Q: The target is bacterial hypoxanthine phosphoribosyltransferase.

Target sequence: MISKDIQKVLISEDQIEERCEELAKEIENDYNAKGEIPIIVGLLKGSVPFMAELIKRFTFACEIDFMSVSSYDGTESIGDVRIDKDMDLSCKGRSVLIVEDIVDTGRTLKEVKKLLLRKGAKDVKVVSLLDKPERRVVDIEAEYTGFPVPNEFVVGYGLDYNQKYRNLPYIGILKPEVYQ

Starting minibinder: MTEEELARFLRNAAALPLNLVAYILDRALDDGGRGVTAEQMERLRDRGASAPEEDREEVERILERWREANR

Predicted structure:
């Protein structure tokens, strides 16, 4: 049972679902006020559970797509990103809403927004399930945030350690003995 | 966590889940209680009083930690 590796459930499944309902209403109201419908773009692989829960609460006819990005050497500290999978749809002249599992340093968010704007996106905004502001190294924020979290080793609801734990239906704190 | 970071986390604490607020305060007490205020603990107590039993018990544990640290 992978749940044996969890020290504490920090954010329950029910809390995440309730927050997704609130976020979806807020996001859709903002886009409706502008007369726009965004392309919803999930950043693979971590955004998948959150994106799935969020998008089914929208009532406008949004399109969905995915991107996969990585750093050139596997660390976020360099600030450069490599596009492993780009969007299938053109973002030119379109509003884009990026879906993230977590914003911590903010480097990936900054580079992806820059890329999409250079490709002709009309507007690029971000919704993130988690925010780890203690880890920020650039002056950027997601426009919509599910929950702030302290600087703990969190997993679940798409967030992983060594590609494991993504399928937990909650956000939990991983026991130190697992990653030390 | 710095005092500044704690204040930032708790600026909109009323909108956050009770158990998340409680966890953050509990962790701050582990780190010596810097930046933890009586007002924050009073707000935690008030929210805990109307919470389900499990949440109430956790809140009471944290309040007792605070009281002991400030004897």
């Amino acid at each position: 049972m992978i749940s044996k590796d969890i020290q504490k459930v920090l954010i329950s499944e029910d809390q995440i679902e309730e927050r997704c309902e609130e976020l979806a209403k807020e996001i859709e109201n903002d886009y409706n006020a502008k007369g726009e419908i965004p392309i919803i773009v999930g950043l693979l692989k971590g955004s998948v559970p959150f994106m799935a829960e969020l998008i089914k609460r929208f009532t406008f006819a949004c399109e969905i797509d995915f991107m996969s990005v990585s750093s050139y050497d596997g660390t976020e500290s360099i600030g450069d990103v490599r596009i492993d999978k780009d969007m299938d749809l053109s973002c030119k002249g379109r509003s884009v809403l990026i879906v993230e599992d977590i914003v911590d340093t903010g480097r990936t968010l900054k580079e992806v927004k820059k890329l999409l704007l250079r490709k002709g996106a009309k507007d690029v905004k971000v919704v993130s399930l988690l925010d780890k502001p203690e880890r920020r190294v650039v002056d950027i924020e997601a426009e919509y945030t599910g929950f702030p979290v302290p600087n703990e080793f969190v997993v679940g609801y798409g967030l992983d350690y060594n590609q494991k734990y993504r399928n937990l239906p909650y956000i939990g704190i991983l026991k130190p003995e697992v990653y030390q | 966590m710095t005092e500044e970071e704690l204040a930032r986390f708790l600026r909109n604490a009323a909108a956050l889940p009770l158990n998340l607020v409680a966890y953050i305060l509990d962790r701050a007490l582990d780190d010596g209680g810097r930046g933890v205020t009586a007002e924050q603990m009073e707000r935690l107590r008030d929210r805990g009083a109307s919470a389900p039993e499990e949440d109430r018990e956790e809140v009471e544990r944290i309040l007792e930690r605070w009281r002991e640290a400030n004897r």

A: All structures and binding outcomes here are computer predictions, not measurements.

Q: What does the first trial, E5->M/E57->R, do to the binder?

A: Binder E5 lies against the target's like-charged E134, while E57 has no stable contact. Predicted binding is much stronger, and this becomes the parent sequence. M5 packs against target P133 and E134, and binder R8 now reaches P133 and forms a salt bridge with D131, though near the positive R136. Relief of charge repulsion probably helps, but neither mutation is tested alone.

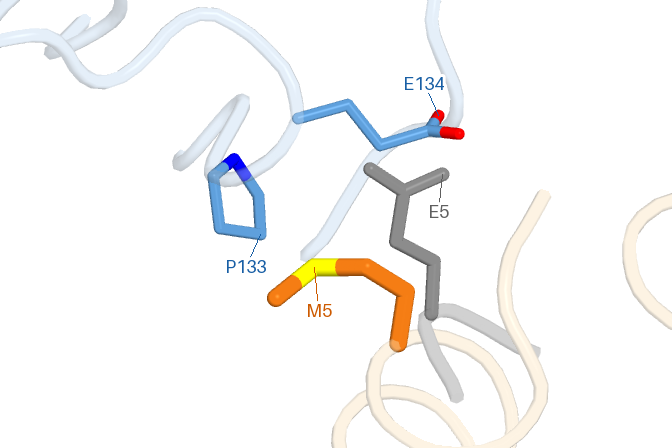
Binder E5->M beside target P133 and E134, with the old side chain gray, the new one orange and target residues blue. The close-ups each come from a single predicted structure, whose polar contacts are dashed; the text goes by what most predictions agree on, which may be fewer bonds.

Q: What about F9->W/N19->V?

A: Binder F9, in helix 1, nestles among target P133, E134, P148, V149 and P150; N19, in helix 2, hydrogen-bonds to target Q15 and the L10 backbone. The modelled interface deteriorates sharply. No reliable binding arrangement emerges. Tryptophan may be too bulky, and valine's side chain cannot hydrogen-bond.

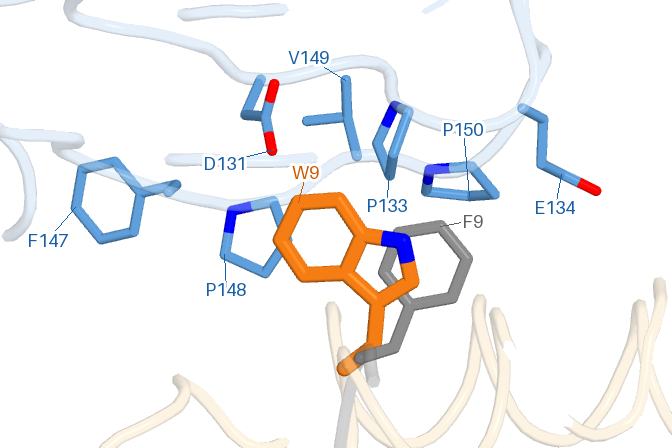
F9->W overlaid on the parent's pose, with target D131, P133, E134 and F147 through P150.

Q: And R8->A/N19->S?

A: Binder R8 pairs with target D131 and E141 and rests on P133, while N19 bonds to L10 and Q15. Predicted affinity falls. S19 keeps the backbone bond, but A8 makes no lasting contact, and binder R27 loses its salt bridge to target E152. The missing charge pairs may explain the drop.

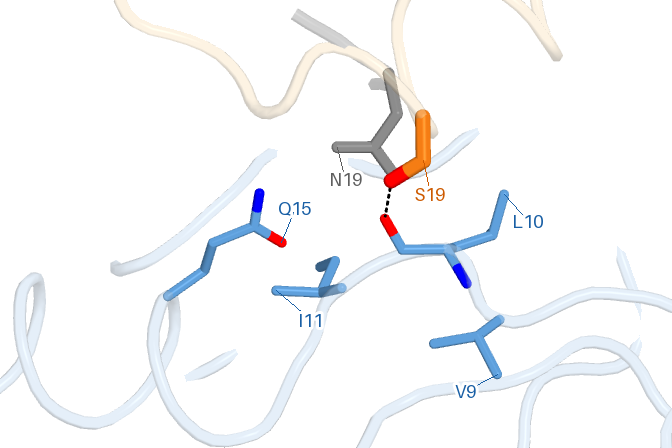
N19->S with target V9, L10, I11 and Q15.

Q: How does P17->H/E58->R fare?

A: The binder's loop residue P17 sits against target Q15 and F147, and E58 grazes target K8. Predicted binding is far weaker, and the binder cannot be placed with confidence. Proline's compact, rigid ring may shape the loop, although putting a positive charge near K8 could also hurt.

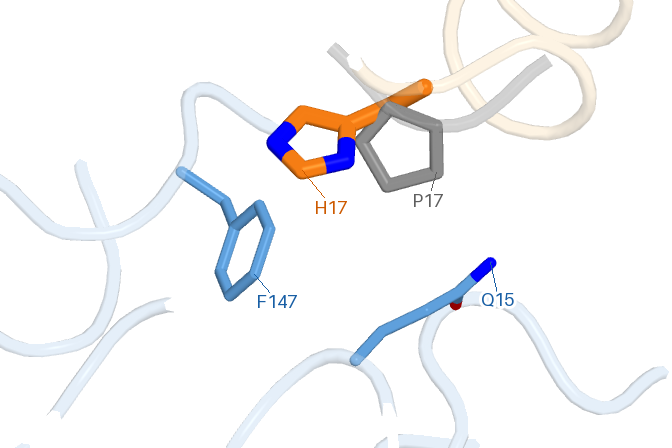
P17->H overlaid on the parent's pose, with target Q15 and F147.

Q: What happens with Y23->M/R27->E?

A: In binder helix 2, Y23 touches target K8, L10, P150 and I173 and hydrogen-bonds to E152, which also pairs with binder R27. Predicted affinity falls steeply, leaving no trustworthy pose. A plausible cause is that glutamate turns attraction to E152 into repulsion.

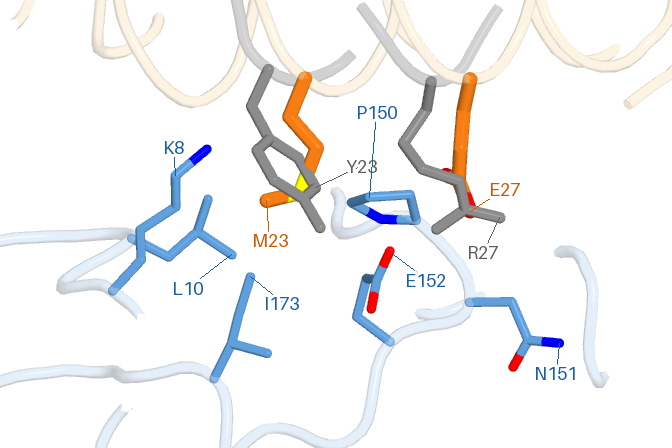
Y23->M/R27->E with target K8, L10, P150, N151, E152 and I173.

Q: And L16->S/D31->A?

A: Binder L16 leans from the loop onto target P148; D31 has no regular partner. The modelled interface deteriorates badly. S16 only brushes P148, and binder R8 and F9 lose their packing against target P133 and E134, respectively. Small, polar serine probably cannot replace leucine's hydrophobic bulk.

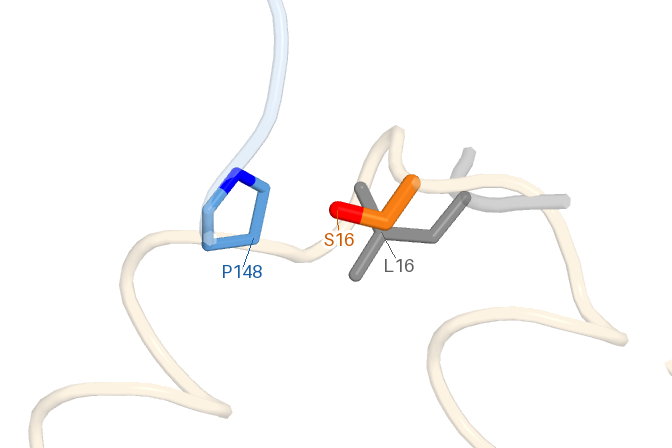
L16->S with target P148.

Q: What does R8->L/L16->K do?

A: Binder R8 bridges to target D131 and E141, and L16 covers P148. Predicted binding is much weaker, with no dependable structure to inspect. Removing salt bridges and putting a charge against a nonpolar ring could both contribute.

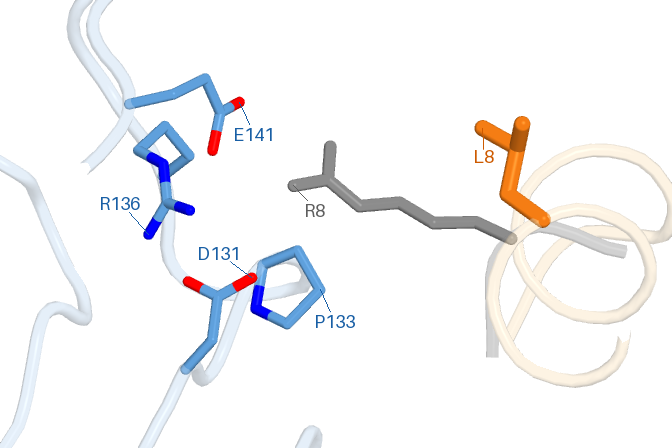
R8->L overlaid on the parent's pose, with target D131, P133, R136 and E141.

Q: How about L16->P/E58->D?

A: Binder L16 contacts target P148, and E58 just reaches target K8. Predicted affinity falls a long way. P16 still meets P148, while D58 loses touch and binder F9 slips off target E134. These modest changes hardly explain so large a loss; proline may distort the loop.

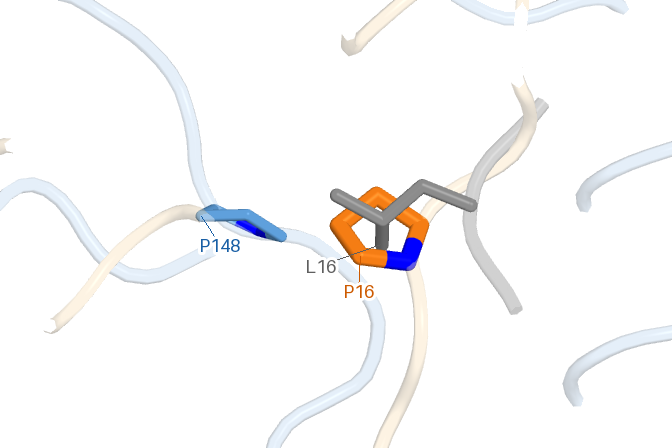
L16->P with target P148.

Q: What comes of Y23->V/Q40->R?

A: Binder Y23 spans target K8, L10, P150, E152 and I173; Q40, in helix 3, has no stable contact. The modelled interface improves, making this the parent sequence. V23 gives up P150 and the hydrogen bond to E152, but binder L20 gains target V149, and I24 gains P150. Binder N19 trades its hydrogen bonds for one to the target's V9 backbone. The smaller side chain may let helix 2 settle differently, though R40 could contribute without touching.

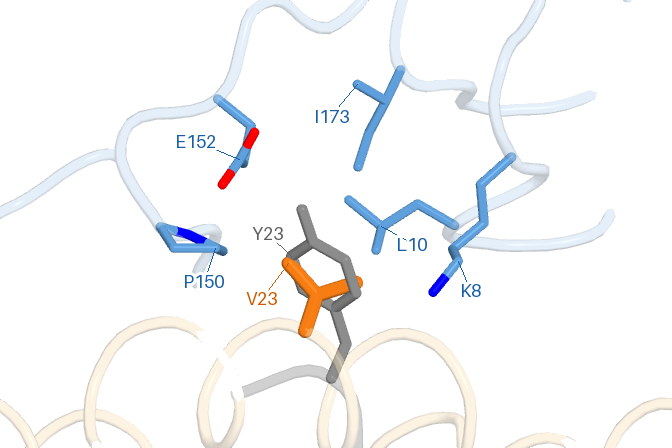
Y23->V with target K8, L10, P150, E152 and I173.

Q: And L20->I/E58->K?

A: Binder L20 lies against target L10, F147 and V149, and E58 now forms a salt bridge with target K8. Predicted binding is far weaker. I20 touches target I11 and F147 instead, K58 loses the bridge, and binder V23 leaves target E152 and I173. Either the altered branching or the reversed charge might unseat the binder.

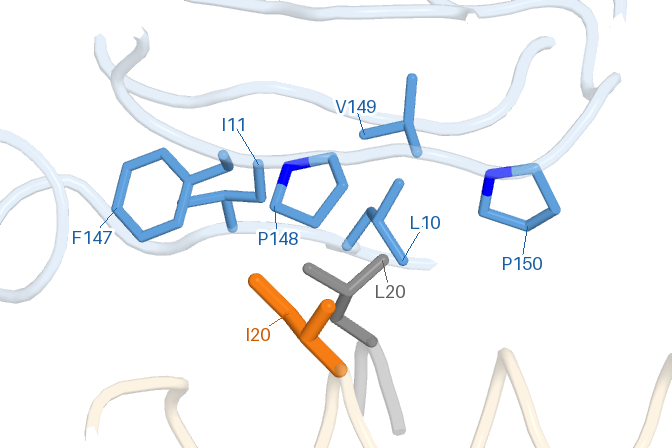
L20->I with target L10, I11 and F147 through P150.

Q: What about N19->D/R27->K?

A: Binder N19 bonds to the target's V9 backbone. R27 pairs with target E134 and E152, rests on P150 and bonds to the N151 backbone. Predicted affinity is essentially unchanged, so the parent sequence stays. D19 swaps the V9 bond for a salt bridge to target K8, and K27 keeps every partner except E134. Lysine seems to cover most of arginine's role, though the mutations could offset each other.

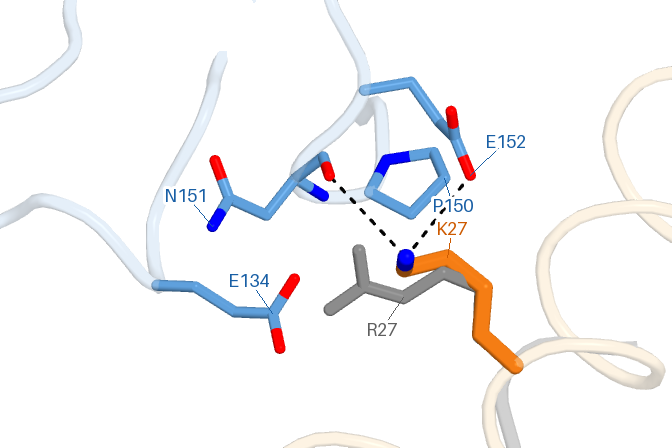
R27->K with target E134, P150, N151 and E152.

Q: How does R8->L/F9->Y turn out?

A: Binder R8 pairs with target D131 and E141, and F9 occupies the patch around P133 and P148. The modelled interface deteriorates. Y9 keeps that packing and adds hydrogen bonds to target E134 and the V149 backbone, while L8 retains only P133. The lost salt bridges may outweigh the new bonds.

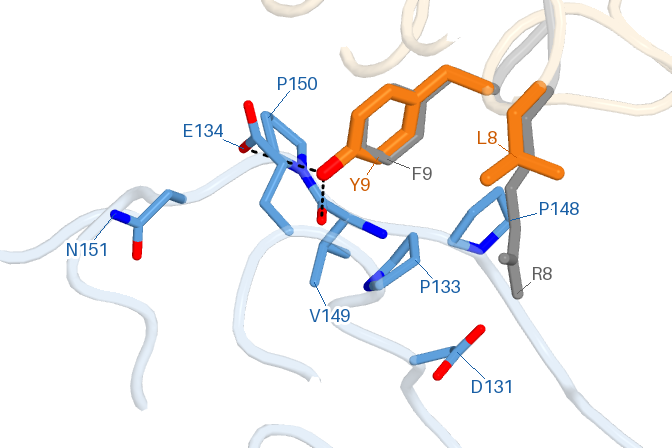
R8->L/F9->Y with target D131, P133, E134 and P148 through N151.

Q: And M5->F/F9->W?

A: Both binder residues touch target P133 and E134, with F9 also reaching P148 through P150. Predicted affinity falls sharply. F5 holds only P133, and W9 only P133 and P148. The larger rings reach fewer partners, suggesting that they fit poorly.

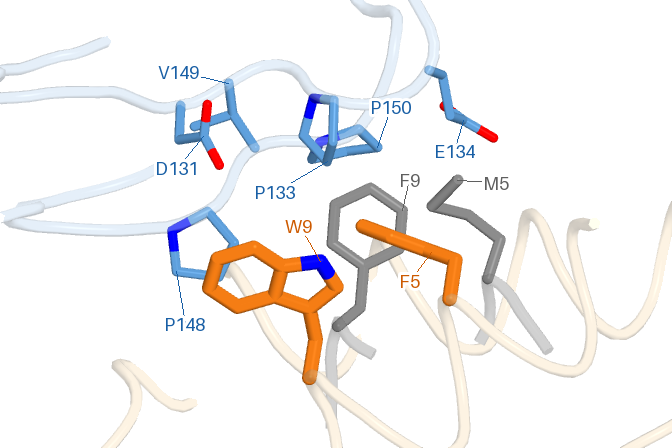
M5->F/F9->W with target D131, P133, E134 and P148 through P150.

Q: What happens with F9->W/R27->K?

A: Binder F9 fills that same patch, and R27 engages target E134 and P150 through E152. Predicted binding is much weaker. W9 keeps phenylalanine's partners, but K27 loses E134 and N151, binder R8 leaves target P133, and L20 leaves F147 and V149. Since K27 is tolerated alongside D19, tryptophan is the likelier cause, perhaps by pushing its neighbours off the surface.

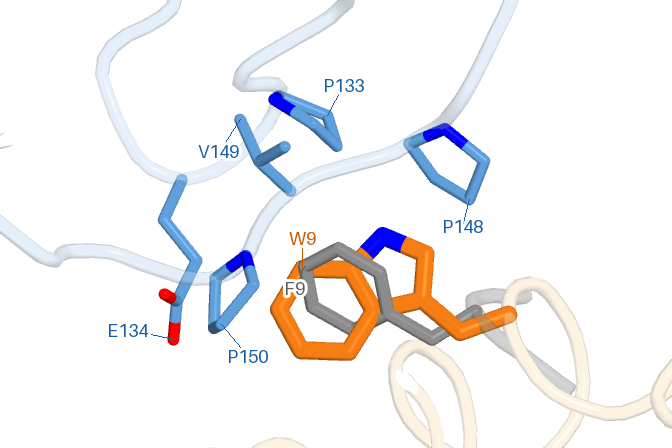
F9->W with target P133, E134 and P148 through P150.

Q: How about L16->V/R27->T?

A: Binder L16 rests on target P148, and R27 bridges to E134 and E152. The modelled interface deteriorates severely, and the binder's placement is uncertain. Both replacements are shorter and may fail to reach, and threonine has no charge to attract those glutamates.

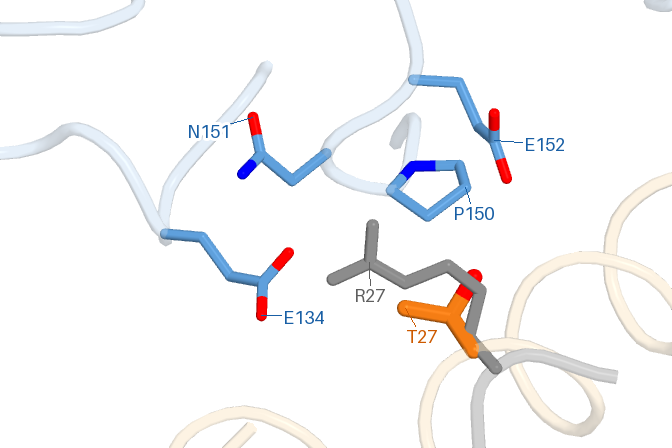
R27->T with target E134, P150, N151 and E152.

Q: What does M5->E/N19->S do?

A: Binder M5 packs against target P133 and E134, and N19 bonds to the V9 backbone. Predicted affinity falls. S19 bonds to the target's L10 backbone instead, E5 again faces E134, and binder R8 loses target D131 and P133. This mirrors the first trial with R57 still present, suggesting that an acid at position 5 is unfavorable.

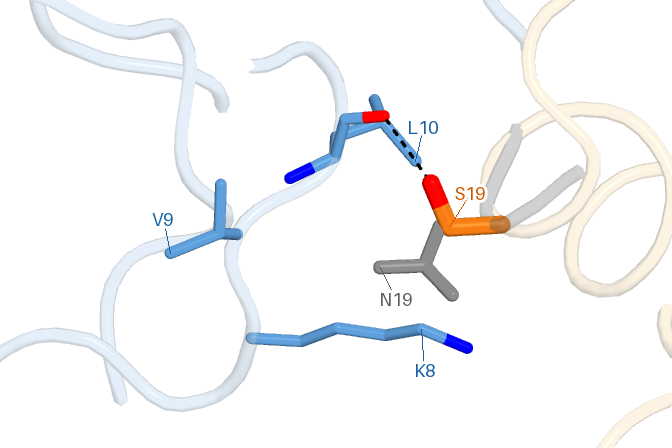
N19->S with target K8, V9 and L10.

Q: And F9->R/N19->D?

A: Binder F9 sits on the target's proline-rich patch, and N19 bonds to target V9. Predicted binding is far weaker, with no convincing pose. D19 is tolerated alongside K27, so the likelier problem is charged arginine in a largely nonpolar site.

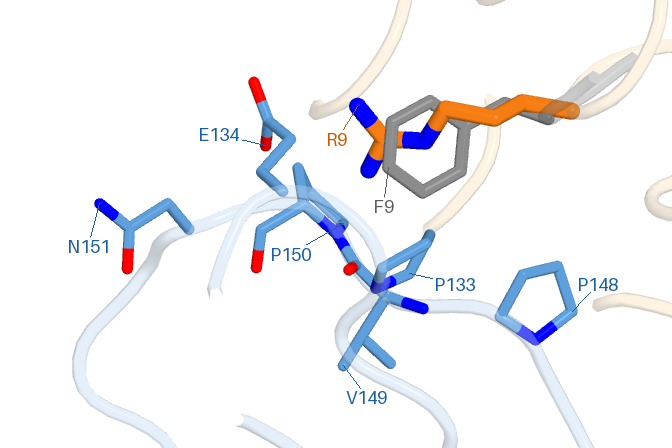
F9->R overlaid on the parent's pose, with target P133, E134 and P148 through N151.

Q: What about N19->R/I62->V?

A: Binder N19 bonds to the target's V9 backbone; I62, in helix 4, has no lasting contact. Predicted affinity rises, and this becomes the parent sequence. R19 keeps the bond, and V62 remains without a partner. Binder R27 gains packing against target E152, but V23 loses I173 and binder D31 nears the like-charged E134. These contacts do not clearly explain the gain or credit either mutation.

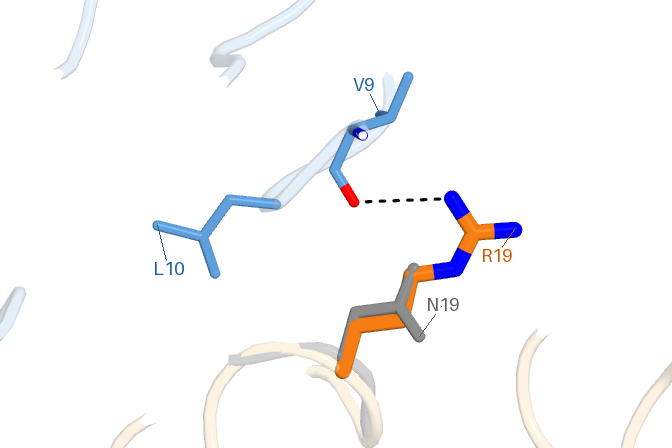
N19->R with target V9 and L10.

Q: Which design is best overall?

A: The one carrying E5->M/N19->R/Y23->V/Q40->R/E57->R/I62->V. Its interface is confidently modelled, and its predicted binding is much stronger than at the start.

Its sequence: MTEEMLARFLRNAAALPLRLVAVILDRALDDGGRGVTAERMERLRDRGASAPEEDRREVERVLERWREANR

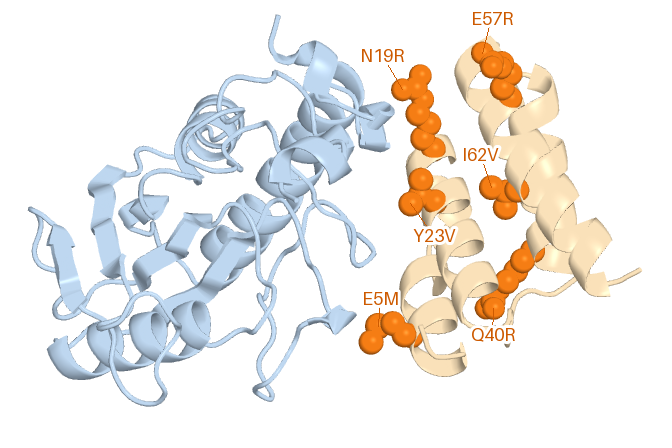
The final complex, with the target pale blue, the binder pale orange and side chains that differ from the start as orange spheres.

Q: What does this target want from a binder?

A: The predictions favor a closely fitted hydrophobic center. Binder M5 and F9 cover target P133, with F9 extending across P148 through P150. The binder's loop residues L16 and P17 meet target P148 and F147, while its L20, compact V23 and I24 together cover target L10, F147, V149 and P150.

Around that center, they favor complementary charges: binder R8 for target D131 and E141, a long positive side chain at 27 for target E152, and probably E58 for target K8. Binder position 19 appears to suit a side chain that can hydrogen-bond to the target's backbone, with arginine in the best design.

Because every mutation comes paired, individual preferences are inferences. Still, the predictions argue against an acid at binder position 5, tryptophan or arginine at 9, replacing L16, P17 or L20, and removing the positive charge at 8 or 27.